The target was a winged helix-turn-helix transcriptional regulator from Vagococcus, possibly a single domain of the full protein. Its site combined a helical surface with the neighbouring strands and loops, and the binder was an 80-residue helical miniprotein.

Target sequence: MAKNTCDVDLIHQEDVAFCKEEIEKVALESVLKKFKLIADEKRFKILYSLSLEKELCVCDIANILDSSIATASHHLQQLKKIGAVDHRQKGKMLYYSIKNQELVQLIQLGISLQEGE

Starting binder: SIPEIMEEASTFWLTMRGYASSLTKTLSKEETKAKLTEFTEEYPKLRAESPGYDELSEEEKALATTLAYASLARQNALLD

A model of the two together, with the target as the first chain:
């Protein structure tokens, strides 16, 4: 067995085993997928904007991002894949809104952290 | 998967239709077509950068691109 850098007597075996067991209960891939997607500047801006305005069309979002319609649509589809947003047809334009309020709460918590800087 | 590509294509079509409707309020037919072409040409580049792209078969990648250009052709015909 390969040794880690710590003395075996310093390792708290029961605590380590407990933590490993608890980590195995977490669906890490699913959780991390959501964090990785919102850790993008454009996707963060989209979610924040939708938290401030109930519904925005794809053109509004492109203008908020100062990006092409294609870029805005791409990020919106990524957010839709993880269940963060939904769209609906309203007239001839697609409108997007928040679907998962827990992700909005995560973003808002992230923003509140900036005050300690 | 093919069902996910078909849904993506549906969203792409509806987005293009709305974009075209917005553009025609201020642009000529020819200017609108040029913007829709730019929109469609960006699509495969953006897909190549997206998570999960490498998990797609070459047939799935080709289908997605084909459907995007089919949407362009359809929208251009409606402008005529």
């Amino acid at each position: 067995m390969a040794k880690n850098t710590c003395d075996v007597d310093l390792i708290h075996q029961e605590d380590v085993a407990f933590c490993k067991e608890e980590i195995e209960k977490v669906a890490l891939e699913s959780v991390l997928k959501k964090f990785k997607l919102i850790a993008d500047e454009k996707r963060f801006k989209i979610l924040y904007s939708l938290s401030l305005e109930k519904e925005l069309c794809v053109c509004d979002i492109a203008n908020i991002l100062d990006s092409s319609i294609a870029t805005a649509s791409h990020h919106l589809q990524q957010l839709k894949k993880i269940g963060a947003v939904d769209h609906r047809q309203k007239g001839k334009m697609l409108y997007y809104s928040i679907k998962n309020q827990e992700l909005v709460q995560l973003i808002q918590l992230g923003i509140s952290l900036q005050e300690g800087e | 998967s093919i069902p996910e590509i078909m849904e993506e294509a549906s969203t792409f079509w509806l987005t293009m239709r709305g974009y075209a409707s917005s553009l025609t309020k201020t642009l000529s037919k020819e200017e609108t077509k040029a913007k829709l072409t730019e929109f469609t040409e960006e699509y495969p580049k953006l897909r190549a950068e997206s998570p999960g792209y490498d998990e797609l078969s070459e047939e799935e990648k080709a289908l997605a691109t084909t459907l995007a250009y089919a949407s362009l052709a359809r929208q251009n015909a409606l402008l005529d």

All structures and outcomes below were computed rather than measured, and real binding may differ.

In the starting model, binder helix 1 ran past target V58, I69, Q77, K80, H87, K92 and L94, while helix 2 met target S68, A70 and H74. Each variant was compared with the template, the best design up to that point.

## Variant 1

The binder was changed by E8P and E42Q, and a large impairment of binding was predicted. In helix 1, E8 had grazed target Q77; in helix 2, E42 had hydrogen-bonded to target S68 and rested against A70. The variant could not be placed reliably. Proline may have distorted the helix, or neutral glutamine may have accepted the hydrogen bond less well.

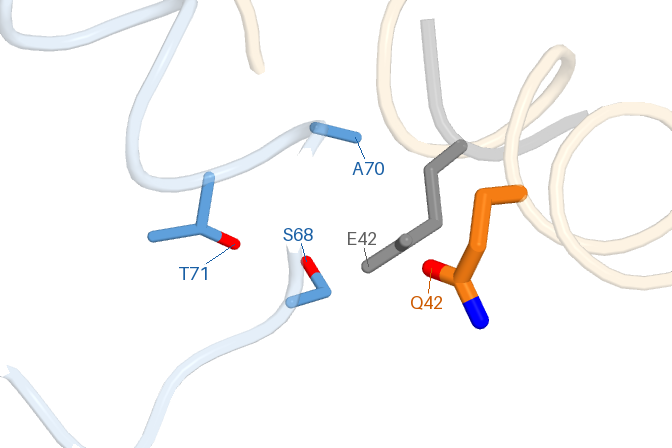
E42Q near target S68, A70 and T71, overlaid on the template pose, with the old side chain gray, the new one orange and target residues blue. Throughout, dashed lines are the polar contacts of just the one model drawn; the text goes by what most predictions agree on, which may be fewer bonds.

## Variant 2

With E7S and F39L, the binder was predicted to underperform the template by a wide margin. E7 in helix 1 had formed a salt bridge with target K80, and F39 in helix 2 had covered target I69 and A70. No dependable pose emerged. Serine cannot pair charges, and leucine offers less nonpolar surface than phenylalanine, so either loss could have mattered.

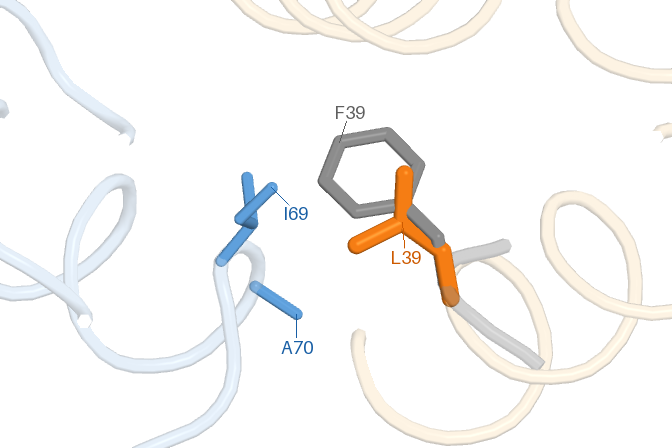
F39L beside target I69 and A70.

## Variant 3

On introducing E7S and P51I, predicted binding stayed put. The salt bridge to target K80 disappeared. In the loop after helix 2, P51 had only brushed target Q78, whereas I51 reached target L37 and made a backbone hydrogen bond to Q78. Either the salt bridge was dispensable or these gains offset it. The starting design remained the template.

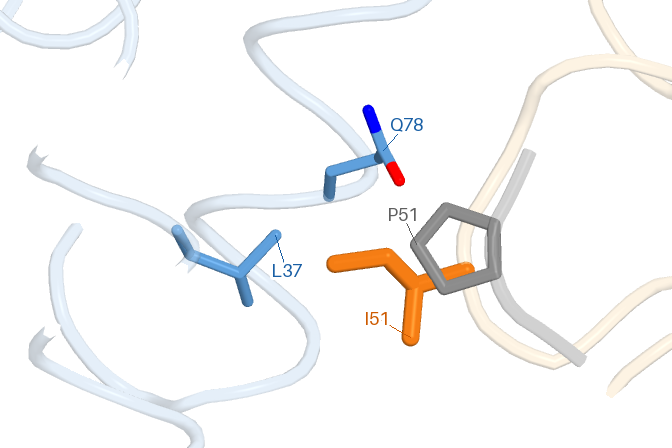
P51I beside target L37 and Q78.

## Variant 4

The replacements E7R and E8R brought a severe predicted impairment. The glutamates' contacts with target K80 and Q77 gave way to an uncertain placement. Reversing both charges near target K80 and K81 plausibly turned attraction into repulsion.

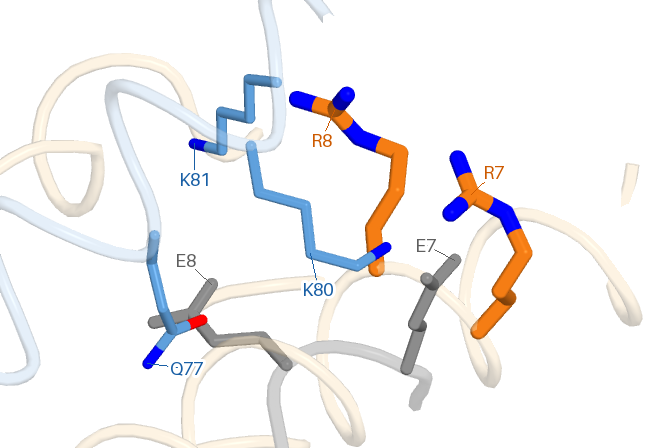
E7R and E8R near target Q77, K80 and K81, overlaid on the template pose.

## Variant 5

Carrying G18V and F39L, the binder fell far below the template in predicted binding. G18 in helix 1 had lain close enough to target K92 for a backbone-to-backbone hydrogen bond, an approach that branched valine might obstruct. The cover over target I69 and A70 was also made smaller. No reliable complex was obtained, as in the earlier pairing with F39L, although neither variant isolated that replacement.

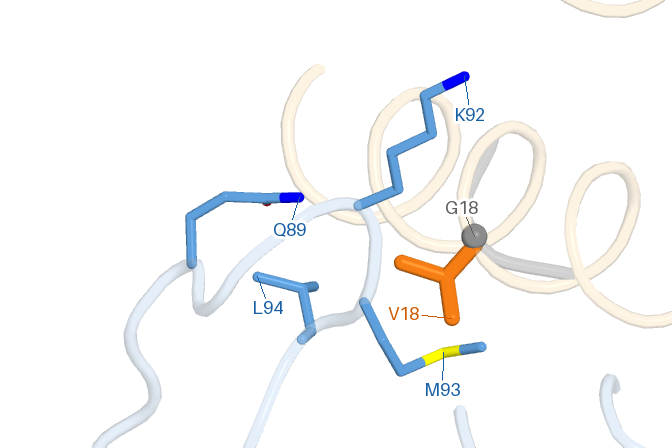
G18V near target Q89, K92, M93 and L94, overlaid on the template pose.

## Variant 6

With E7D and Y19M, predicted binding went down sharply. E7 had paired with target K80, and Y19 in helix 1 had leaned on target I69; the variant's position was unresolved. Aspartate retains the charge with less reach, while methionine exchanges a rigid ring for a flexible chain. Since serine had been tolerated at position 7 in variant 3, loss of the ring was a possible, though unproven, cause.

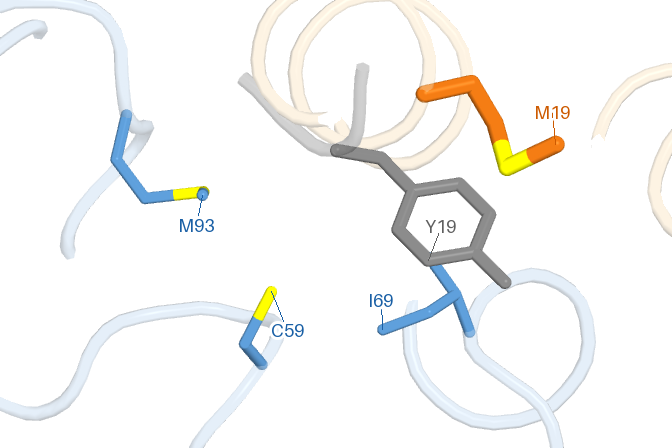
Y19M near target C59, I69 and M93, overlaid on the template pose.

## Variant 7

The binder was changed by S10E in helix 1 and Y69R in helix 3, and a large enhancement was predicted. Neither position held a steady target contact before or after. Elsewhere, binder E8 settled against target Q77 as T11 left it, and binder Y43 gained contact with target A70 and S73. The charged residues may have acted through the binder's fold or overall electrostatics, but the contacts did not establish how. Both were carried forward in the new template.

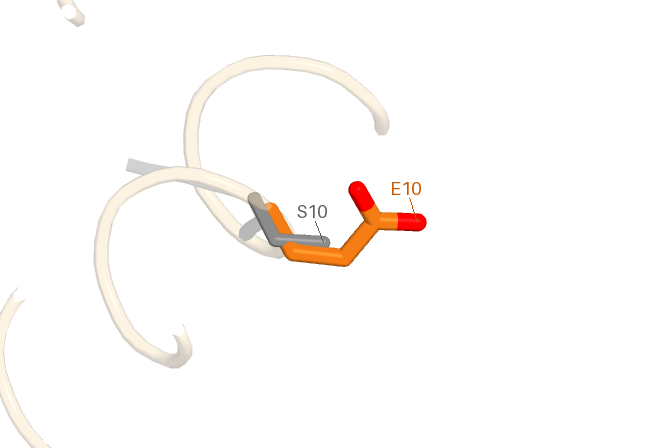
S10E, with no target residue close enough to be drawn.

## Variant 8

With E8Q and L46F, the binder was expected to perform far worse than the template. E8 had lain against target Q77, and L46 in helix 2 had fitted among target A70, T71 and H74. The model found no convincing arrangement. Phenylalanine may have been too bulky for that space, or the lost negative charge may have mattered near the target's lysines.

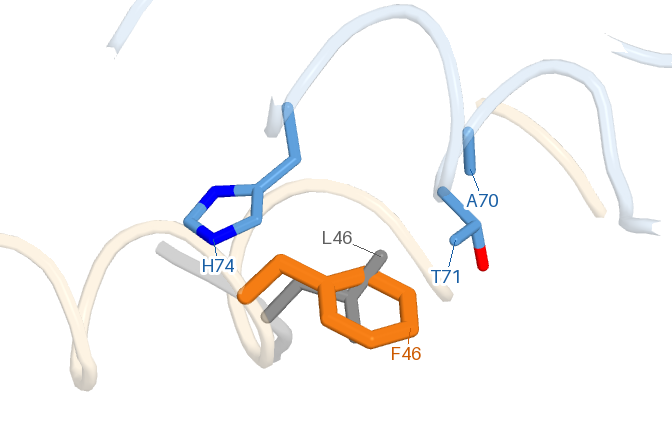
L46F beside target A70, T71 and H74.

## Variant 9

After R17Q and S50G, predicted binding held level, and the template was kept. In helix 1, Q17 preserved the hydrogen bond that R17 had made to target Q89, suggesting that a neutral polar side chain sufficed. Loop residue S50 had skimmed target H74 and Q78, and glycine retained only the light contact with H74.

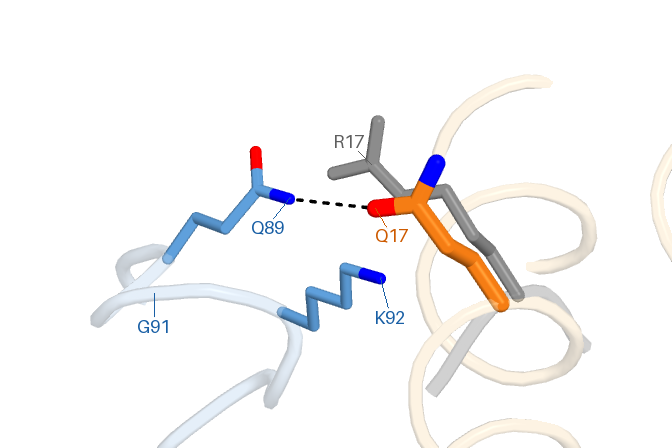
R17Q beside target Q89, G91 and K92.

## Variant 10

The replacements T15M and F39S led to a large predicted impairment. In helix 1, M15 kept threonine's contact with target V58 and extended to I69 and S73, but S39 scarcely reached I69 and A70, which phenylalanine had covered. Binder Y43 lost target A70 and S73, E8 traded target Q77 for a salt bridge with K81, and T11 regained Q77. The added contacts apparently did not make up for the weakened helix 2 packing, although methionine could itself have shifted the fit.

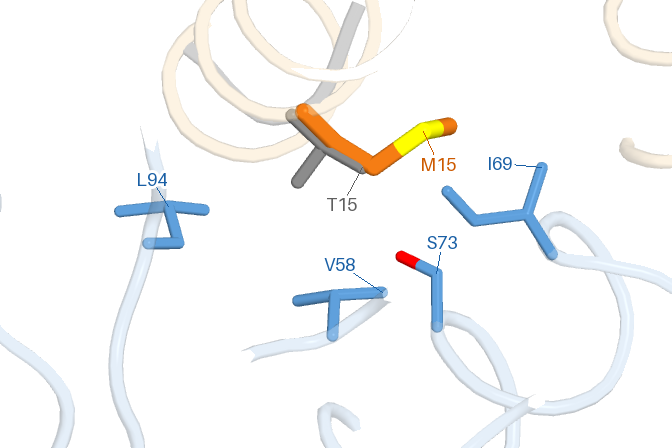
T15M beside target V58, I69, S73 and L94.

## Variant 11

Bearing T11I and L78E, the binder was predicted to perform like the template, which was retained. In helix 1, threonine's hydrogen bond to target H87 gave way to isoleucine packing against target Q77, K80 and H87, perhaps an even exchange. Binder position 78 in helix 3 stayed off the interface. Binder E8 lost target Q77, and a like-charge approach between binder R47 and target K81 also disappeared.

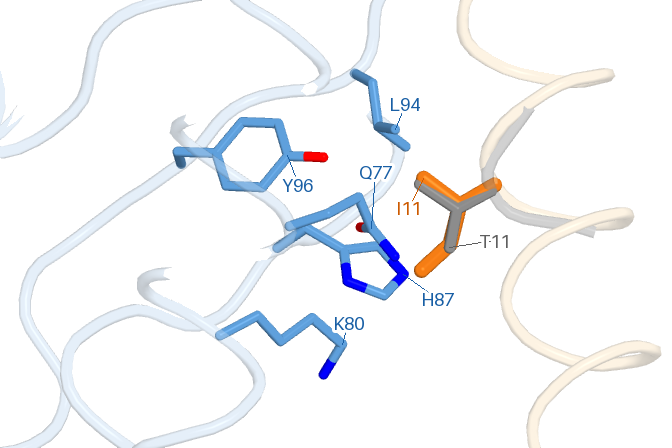
T11I beside target Q77, K80, H87, L94 and Y96.

## Variant 12

With D54E in a loop and A68F in helix 3, predicted binding went up. Neither position engaged the target steadily in either design. Binder Y43 lost target A70, while binder R47 no longer lay close to target K81. Relief of that repulsion may have helped, but it had also occurred without net benefit in variant 11, so the contacts left the gain largely unexplained. This variant became the template.

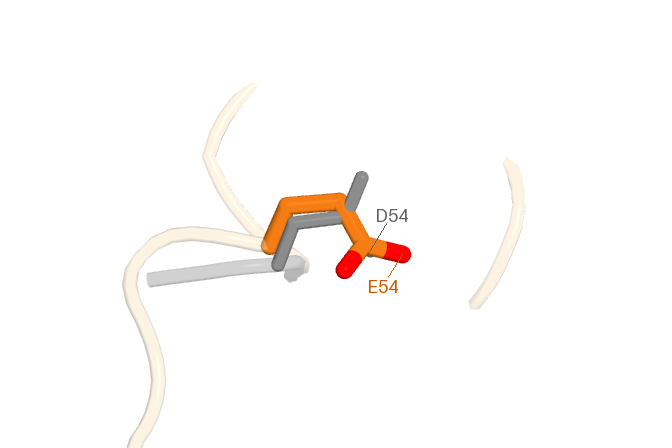
D54E, with no target residue close enough to be drawn.

## Variant 13

The binder was again changed by R17Q and S50G, now on the updated template, and no net effect was predicted. Glutamine maintained the hydrogen bond to target Q89, and glycine still grazed target H74 but not Q78. The charge at position 17 and the hydroxyl at position 50 again seemed unnecessary, and neither replacement was kept.

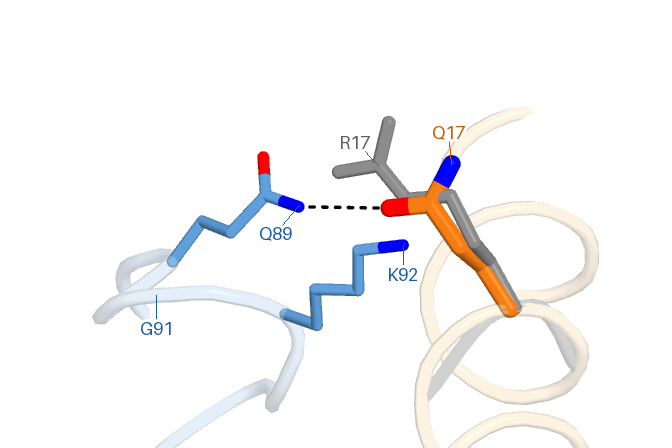
R17Q beside target Q89, G91 and K92.

## Variant 14

With T11I and A62K, the binder matched the template in predicted binding. Isoleucine rested against target K80 and H87 in place of the hydrogen bond to H87. Position 62 in helix 3 had no lasting target contact as alanine or lysine, which probably explained why the added charge was tolerated. The template stood.

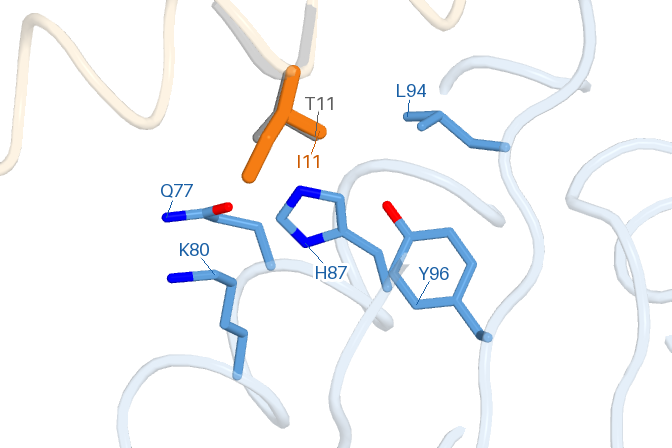
T11I beside target Q77, K80, H87, L94 and Y96.

## Variant 15

After I5V and T11I, predicted binding stayed about the same, and neither was adopted. Position 5 in helix 1 remained clear of the target, and I11 again exchanged a hydrogen bond for packing against target K80 and H87. Binder R17 lost its hydrogen bond to target Q89, suggesting that this bond contributed little.

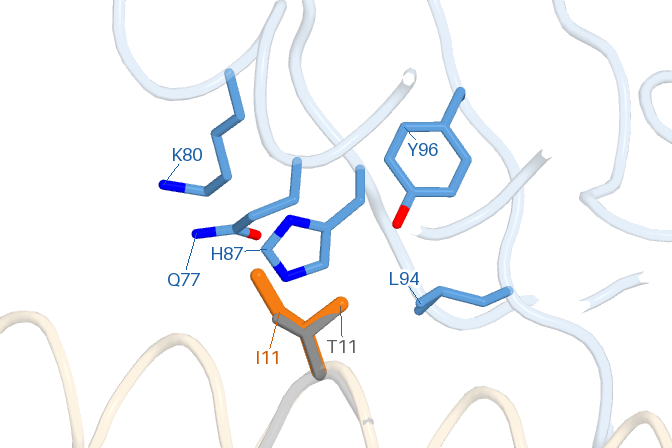
T11I beside target Q77, K80, H87, L94 and Y96.

## Variant 16

Combining T11I and R17Q had no net effect on predicted binding. I11 lay against target K80 and H87 without threonine's hydrogen bond, while Q17 took over arginine's bond to target Q89. Each position appeared to accept either side chain, and the template was unchanged.

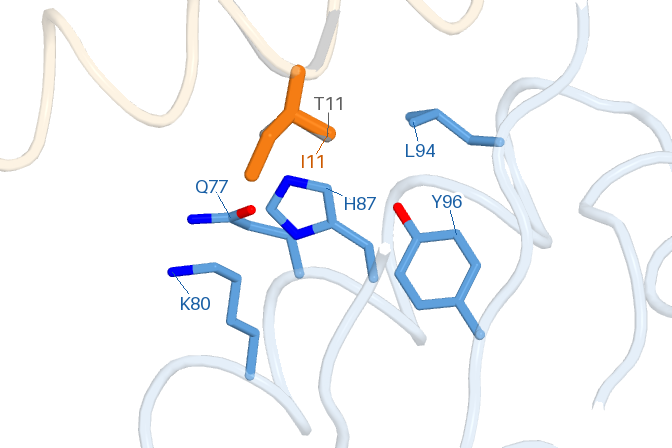
T11I beside target Q77, K80, H87, L94 and Y96.

## Variant 17

With T11I and S21A, the binder was expected to perform on a par with the template, which was kept. Position 11 made the same switch to packing against target K80 and H87. In helix 1, alanine touched target K92 as serine had, so small size probably served there without a hydroxyl.

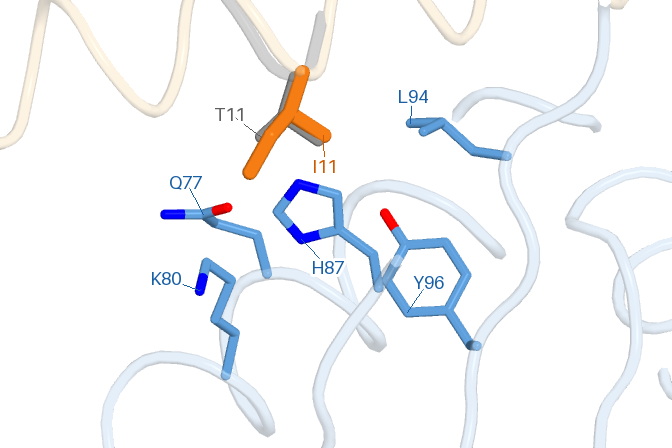
T11I beside target Q77, K80, H87, L94 and Y96.

## Variant 18

On introducing T11I and S50G, predicted binding did not move appreciably. I11 again packed against target K80 and H87 instead of hydrogen-bonding. G50 kept a faint contact with target H74 and lost Q78, which neighbouring binder P51 now met, perhaps compensating. The template was retained.

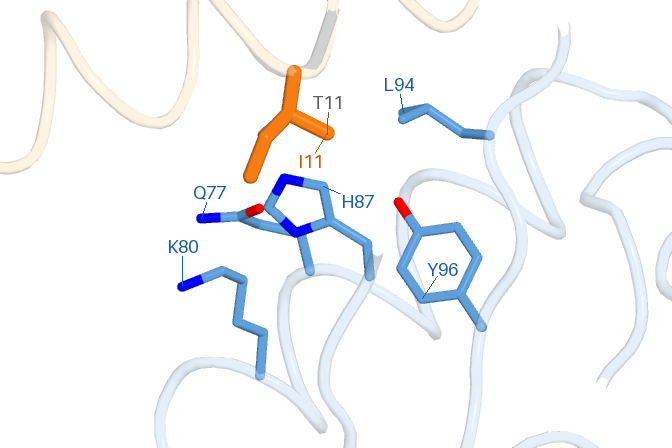
T11I beside target Q77, K80, H87, L94 and Y96.

## Final design and preferences of the site

The best design was variant 12, carrying S10E, D54E, A68F and Y69R. It had a confidently modelled interface and was predicted to bind far better than the starting design.

Final binder: SIPEIMEEAETFWLTMRGYASSLTKTLSKEETKAKLTEFTEEYPKLRAESPGYEELSEEEKALATTLFRASLARQNALLD

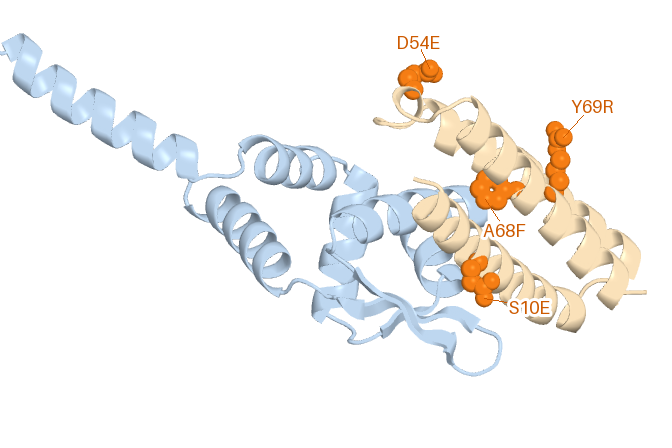
The final complex, with the target pale blue, the binder pale orange and side chains that differ from the start shown as orange spheres.

The predictions favored a nonpolar core built from helices 1 and 2: binder L14 against target L94, T15 against V58, aromatic Y19 and F39 over I69, with F39 also on A70, and L46 among A70, T71 and H74. Binder Y43 added packing against target S73 and H74. Around this core, binder E42 hydrogen-bonded to target S68 and T71, and acidic E7 and E8 met target K80 and Q77.

Other binder positions were permissive. Threonine or isoleucine served at 11, arginine or glutamine at 17, serine or alanine at 21, and serine or glycine at 50. Both predicted gains came from pairs of replacements outside the direct interface, so the supporting scaffold also appeared to matter.

The predictions disfavored paired positive charges at binder positions 7 and 8, and every variant with a smaller residue at 39. They also argued for caution with proline or glutamine at 8, aspartate at 7, methionine at 15 or 19, valine at 18, glutamine at 42 and phenylalanine at 46, although each was tested only alongside another replacement.